# Swaps in a minibinder against a glutaredoxin domain-containing protein

The target is a glutaredoxin domain-containing protein from a Chloroflexota bacterium.

Target sequence: MKTIVYTLPNCRGSDALREIWLQDGVNFEERRVDLNQEWLEEARDYGDVVPIIVYPDGSSKEGWDLTGVPG

Starting binder sequence: SFLKNFLFIMKNFGANIGAEDLVKELKAAIDADDVEGIQRAIAKIHDRIKKKYSDEGERNEPLEFLKKQFNIFVEEARKKGKLKGLKKIKSVN

Every structure and binding outcome described here is a computed prediction, not a measurement.

## Round 1: serine 1 to alanine

With alanine replacing binder Ser1, the variant scores below the starting sequence, which remains the working design. Serine only grazes target Arg44, and alanine grazes target Glu41 as well. Such faint contacts do not explain the loss.

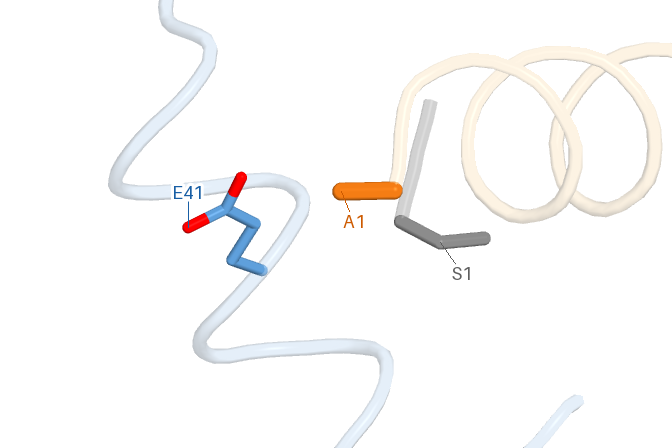
Serine 1 to alanine near target Glu41, with the old side chain in gray, the new one in orange and the target in blue. The close-ups each come from a single predicted structure, whose polar contacts are dashed; the text goes by what most predictions agree on, which may be fewer bonds.

## Round 2: lysine 11 to arginine

Swapping binder Lys11 for arginine leaves predicted binding about the same. From this spot on helix 1, either positive side chain only brushes target Asp48. Lysine stays.

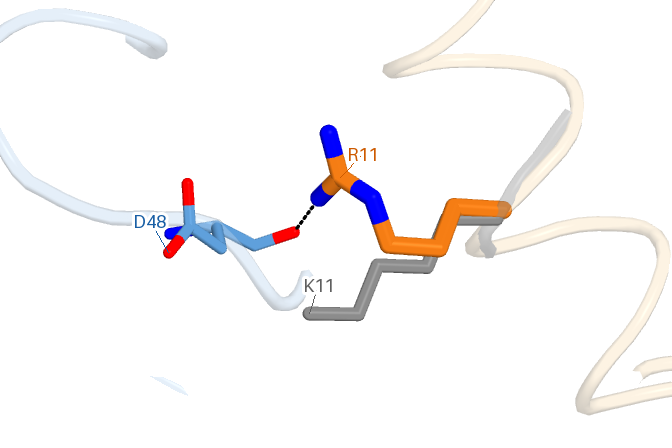
Lysine 11 to arginine, beside target Asp48.

## Round 3: lysine 4 to tyrosine, phenylalanine 8 to aspartate, asparagine 16 to leucine

Together, binder Tyr4, Asp8 and Leu16 are predicted to weaken binding greatly. The variant cannot be placed reliably, so only the old contacts offer clues. Binder Phe8 nestles among target Leu40, Arg44, Asp48, Val50 and Ile52, where aspartate would probably bury a charge beside another acid. Leucine also lacks the amide that lets binder Asn16 hydrogen-bond to the target backbone. No single swap can be blamed.

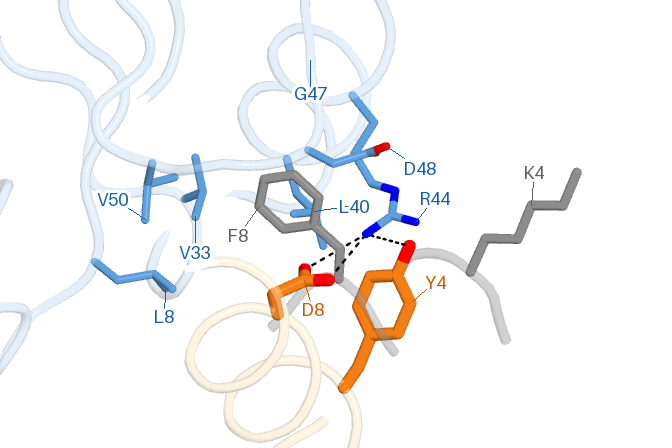
Phenylalanine 8 to aspartate and lysine 4 to tyrosine, with target Leu40, Arg44, Asp48 and Val50.

## Round 4: phenylalanine 8 to methionine, isoleucine 9 to serine, glutamate 61 to proline

A binder carrying Met8, Ser9 and Pro61 scores far below the working design, and its pose is uncertain. The first two swaps may thin the hydrophobic cover over target Leu40. Proline cannot reproduce the hydrogen bond from binder Glu61 to target Asn10 and might distort helix 4.

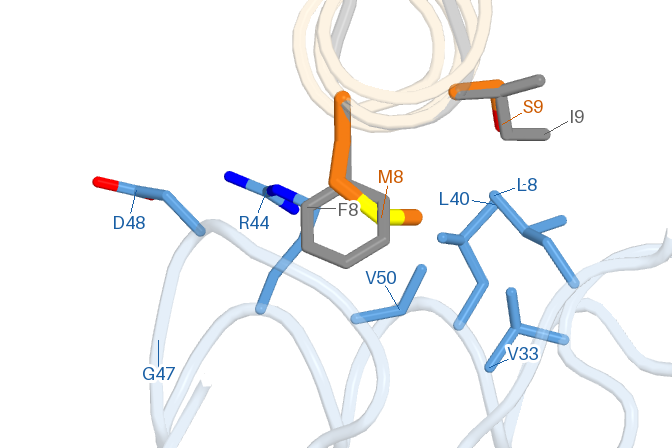
Phenylalanine 8 to methionine and isoleucine 9 to serine, overlaid on the earlier pose near target Leu8, Leu40 and Val50.

## Round 5: phenylalanine 65 to leucine

The predicted effect of leucine at binder position 65 is neutral. The smaller side chain still rests on target Pro9 but gives up target Asp34, whose backbone gains a hydrogen bond from binder Gln69. Binder Phe13 also loses contact with target Asn10. These changes may offset one another, and Phe65 stays.

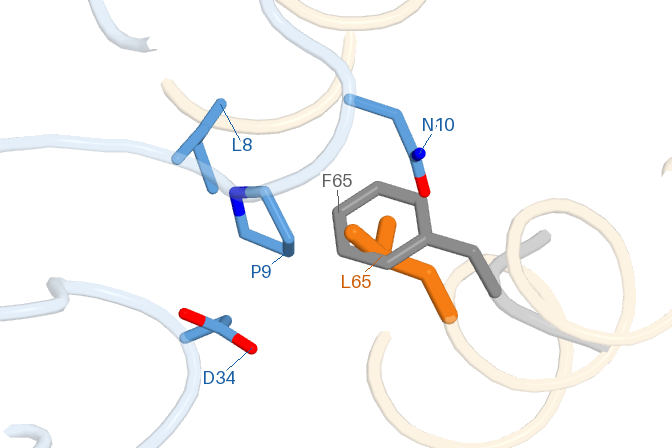
Phenylalanine 65 to leucine, near target Pro9 and Asp34.

## Round 6: asparagine 5 to aspartate, lysine 11 to asparagine, asparagine 16 to aspartate

The combination of binder Asp5, Asn11 and Asp16 scores about level with the working design and is not kept. Asp5 forms a salt bridge with target Arg44, and Asp16 forms one with target Arg12. However, Asp5 lies near the negative charge of target Glu41, and Asp16 loses a hydrogen bond to the backbone of target Asn10, so gains and costs may cancel.

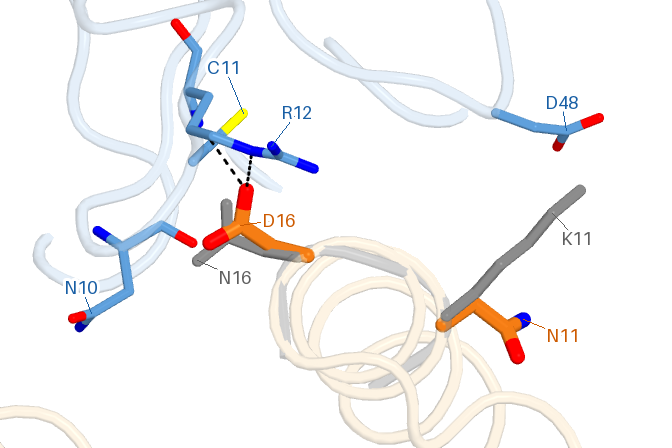
Asparagine 16 to aspartate and lysine 11 to asparagine, with target Asn10, Cys11, Arg12 and Asp48.

## Round 7: asparagine 12 to glutamate, glutamate 61 to glutamine, phenylalanine 65 to tyrosine

With Glu12, Gln61 and Tyr65, the binder underperforms severely in silico and finds no dependable pose. The original binder Asn12 fits against target Leu8 and Val50 and hydrogen-bonds to the backbone of target Asp48 and Val50. Glutamate is longer, charged and unable to donate such bonds, making it a plausible but unproven cause.

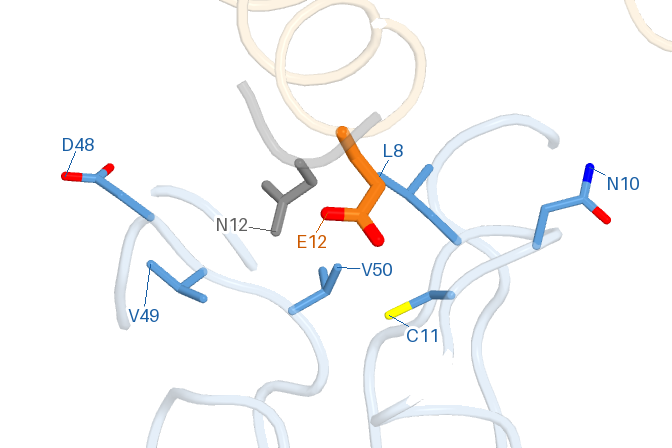
Asparagine 12 to glutamate, among target Leu8, Asp48 and Val50.

## Round 8: asparagine 12 to alanine, alanine 15 to glutamate, proline 62 to tyrosine

Introducing Ala12, Glu15 and Tyr62 into the binder has a strongly negative predicted effect. Ala12 loses the backbone hydrogen bonds and scarcely reaches target Leu8 and Val50. Glu15 makes no lasting contact, while Tyr62 settles against target Asn10. Losing Asn12 is again a likely cause, although it is not isolated.

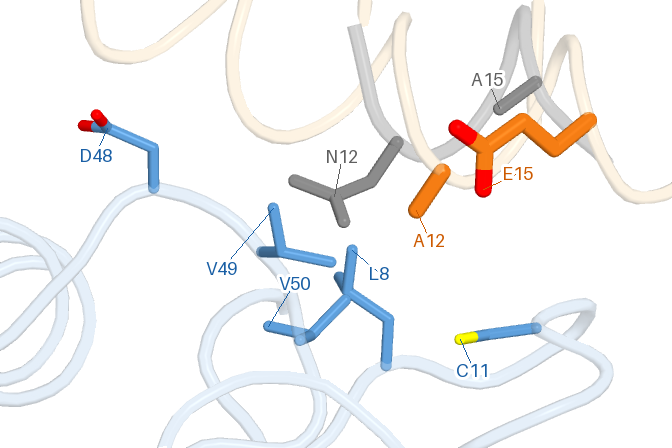
Asparagine 12 to alanine and alanine 15 to glutamate, with target Leu8, Asp48, Val49 and Val50.

## Round 9: serine 1 to glutamate, lysine 4 to tyrosine, lysine 68 to leucine

Binder Glu1, Tyr4 and Leu68 are jointly predicted to weaken binding. Tyr4 keeps the contact with target Arg44 without lysine's like charge, but Glu1 brings a negative charge close to target Glu41. Leu68 has no stable partner, and binder Phe8 loses target Ile52. Repulsion or looser packing could be responsible.

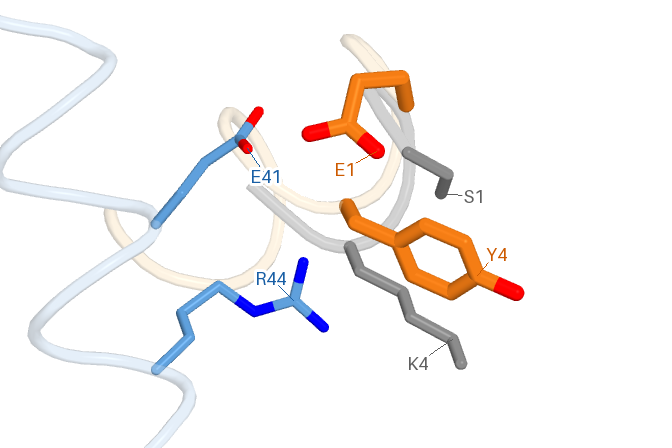
Lysine 4 to tyrosine and serine 1 to glutamate, near target Glu41 and Arg44.

## Round 10: asparagine 5 to tyrosine

Tyrosine in place of binder Asn5 scores far below the working design. The ring lies against target Gln37, Leu40, Glu41 and Arg44 and hydrogen-bonds to Glu41, but asparagine's hydrogen bond to Arg44 disappears. Aspartate keeps a polar link to Arg44 in round 6, suggesting that this link, or a compact side chain, matters more than broad contact.

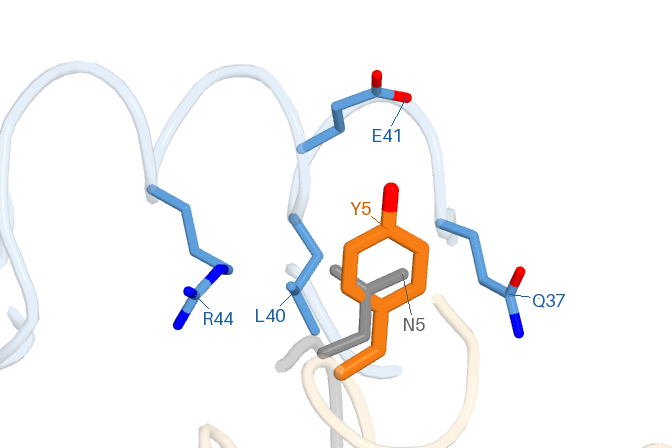
Asparagine 5 to tyrosine, with target Gln37, Leu40, Glu41 and Arg44.

## Round 11: glutamate 61 to histidine

Histidine at binder position 61 makes little difference to predicted binding. It hydrogen-bonds to target Asn10 as glutamate does, so a negative charge seems unnecessary here. The starting sequence is still the working design.

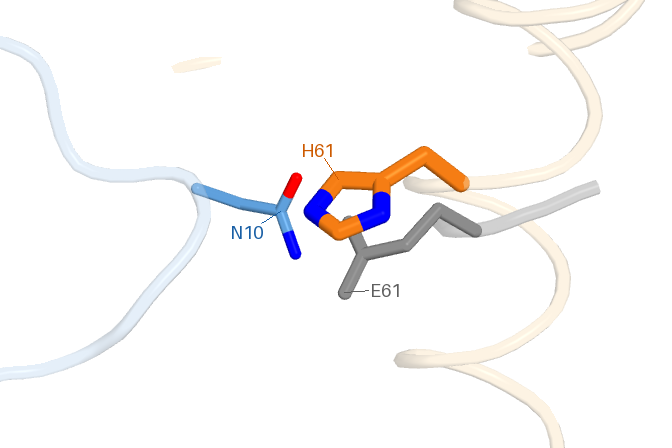
Glutamate 61 to histidine, beside target Asn10.

## Round 12: alanine 15 to arginine, glutamate 61 to lysine, valine 92 to leucine

The binder with Arg15, Lys61 and Leu92 outperforms the working design in silico, and all three swaps carry forward. Arg15 reaches target Val49, which alanine does not engage, perhaps using the hydrocarbon stretch of its long side chain. Lys61 gives up the hydrogen bond to target Asn10, and position 92 still makes no sustained contact. Arg15 is the likeliest contributor, though the swaps are not separated.

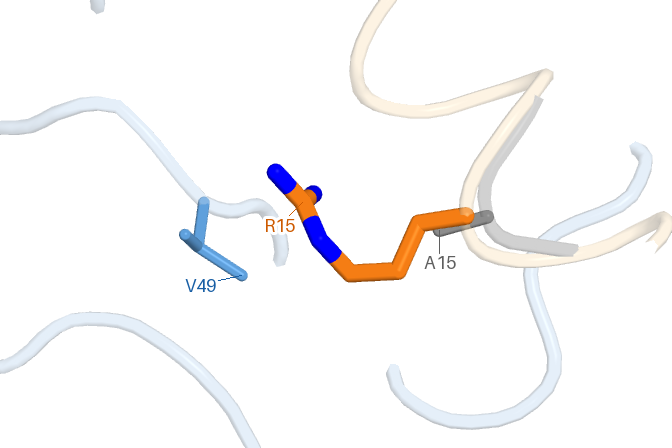
Alanine 15 to arginine, beside target Val49.

## Round 13: arginine 15 to leucine

Replacing binder Arg15 with leucine is predicted to weaken binding sharply. The contact with target Val49 vanishes and the binder shifts, parting its Ile9 from target Leu40 and its Phe13 from target Asn10. A new salt bridge from binder Lys11 to target Asp48 does not compensate. Arginine's reach or charge appears to help hold the pose, and it stays.

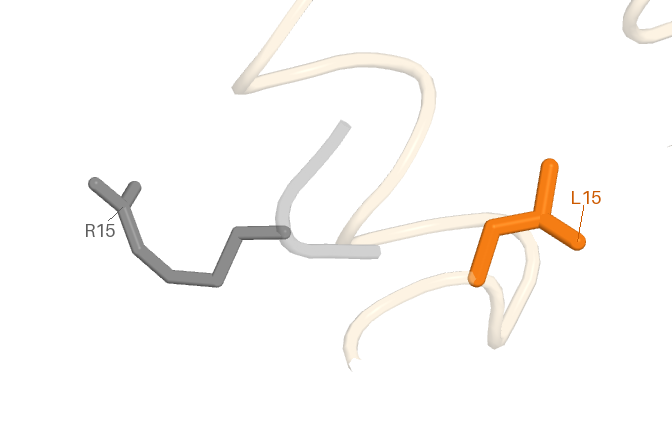
Arginine 15 to leucine, with the old binder overlaid on the new pose and no target residue near enough to draw.

## Round 14: asparagine 16 to glutamate

Glutamate at binder position 16 is predicted to strengthen binding and joins the working design. Like asparagine, it lies against target Asn10 and Cys11 and hydrogen-bonds to the backbone of target Arg12. It also adds packing and a salt bridge with Arg12. Aspartate forms that bridge in round 6 without a net gain, so glutamate's extra length may matter, although the other differences between those binders cloud the comparison.

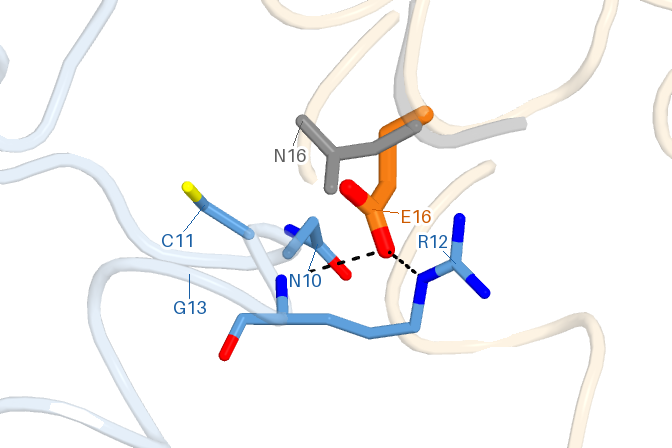
Asparagine 16 to glutamate, with target Asn10, Cys11, Arg12 and Gly13.

## Round 15: glutamate 16 to serine

When binder Glu16 becomes serine, the predicted effect is large and negative. Serine hydrogen-bonds to the backbone of target Asn10 and Arg12 but loses both the packing and the salt bridge. Backbone bonds alone seem insufficient, and Glu16 stays.

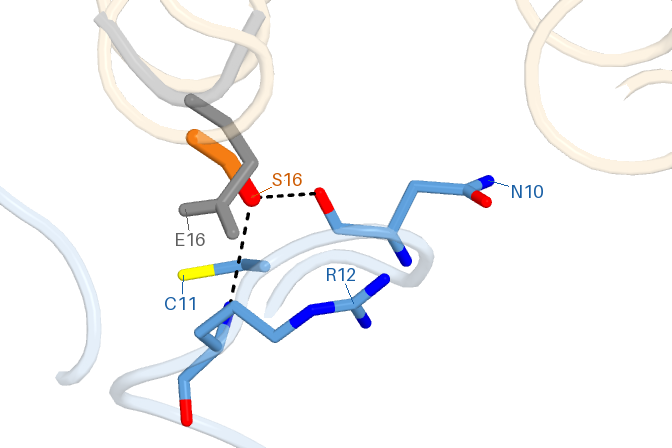
Glutamate 16 to serine, near target Asn10, Cys11 and Arg12.

## Round 16: isoleucine 9 to tyrosine

With tyrosine replacing binder Ile9, the variant underperforms in silico. Isoleucine rests on target Leu40, whereas tyrosine also reaches target Leu8, Val33 and Asp34 and hydrogen-bonds to the Val33 backbone. Binder Phe13 loses target Asn10, but that also happens without penalty in round 5. The contacts leave this result unexplained.

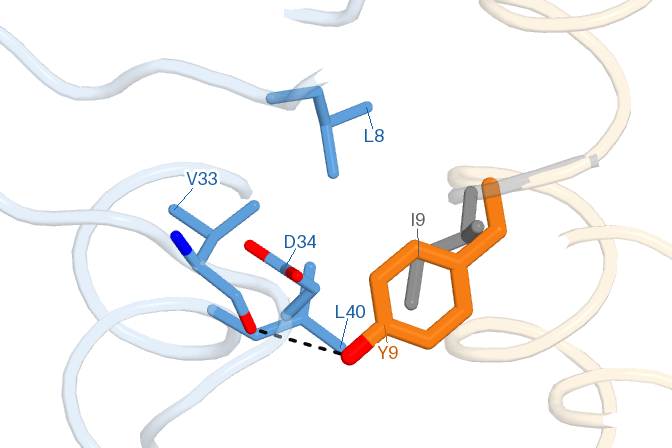
Isoleucine 9 to tyrosine, among target Leu8, Val33, Asp34 and Leu40.

## Round 17: isoleucine 17 to glutamate

Predicted binding is essentially unchanged when binder Ile17 becomes glutamate. Neither side chain engages the target consistently, and binder Phe13 leaves target Asn10 at no apparent cost. The swap is not kept.

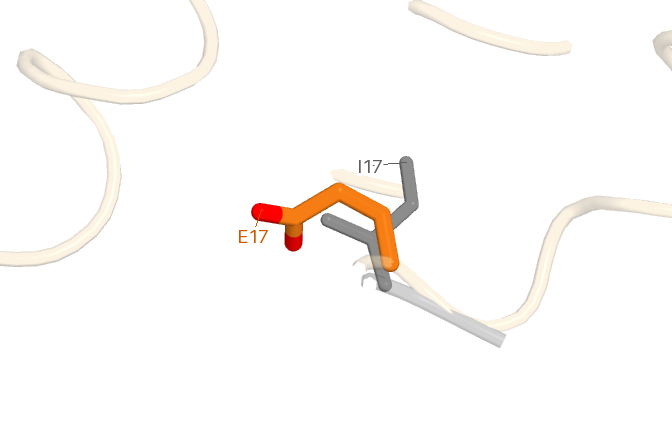
Isoleucine 17 to glutamate, with no target residue near enough to draw.

## The resulting design

The best design comes from round 14 and scores far above the start, with a confidently predicted interface. It carries alanine 15 to arginine, asparagine 16 to glutamate, glutamate 61 to lysine and valine 92 to leucine.

Final binder sequence: SFLKNFLFIMKNFGREIGAEDLVKELKAAIDADDVEGIQRAIAKIHDRIKKKYSDEGERNKPLEFLKKQFNIFVEEARKKGKLKGLKKIKSLN

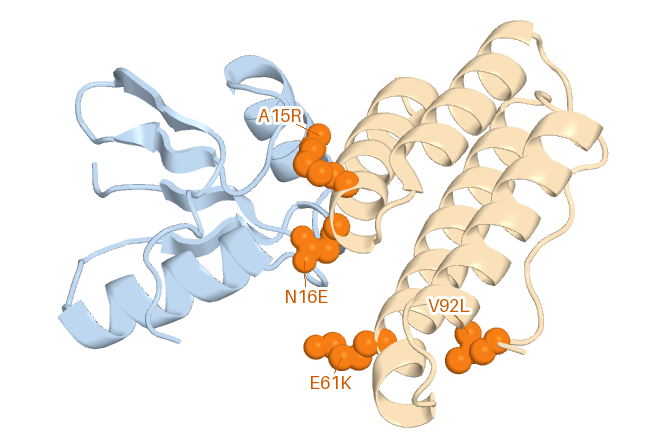
The final complex, with the target in pale blue, the binder in pale orange and side chains that differ from the start as orange spheres.

## What the predictions favor

The predictions favor an interface carried by binder helix 1. At its center, Phe8 and Ile9 supply hydrophobic packing around target Leu40, while the small amide of Asn12 bonds to the backbone of target Asp48 and Val50. Support for Phe8 and Asn12 comes from their contacts and from combined swaps only. Binder position 5 suits a compact polar residue that engages target Arg44, position 15 a long arginine reaching target Val49, and position 16 a glutamate that both packs against and pairs with target Arg12.

Helix 4 of the binder appears more tolerant, accepting histidine at position 61 and either phenylalanine or leucine at position 65, against target Pro9. The predictions disfavor tyrosine at binder positions 5 and 9 despite its added contacts, along with alanine at 1, leucine at 15, serine at 16 and every tested combination that removes Phe8 or Asn12.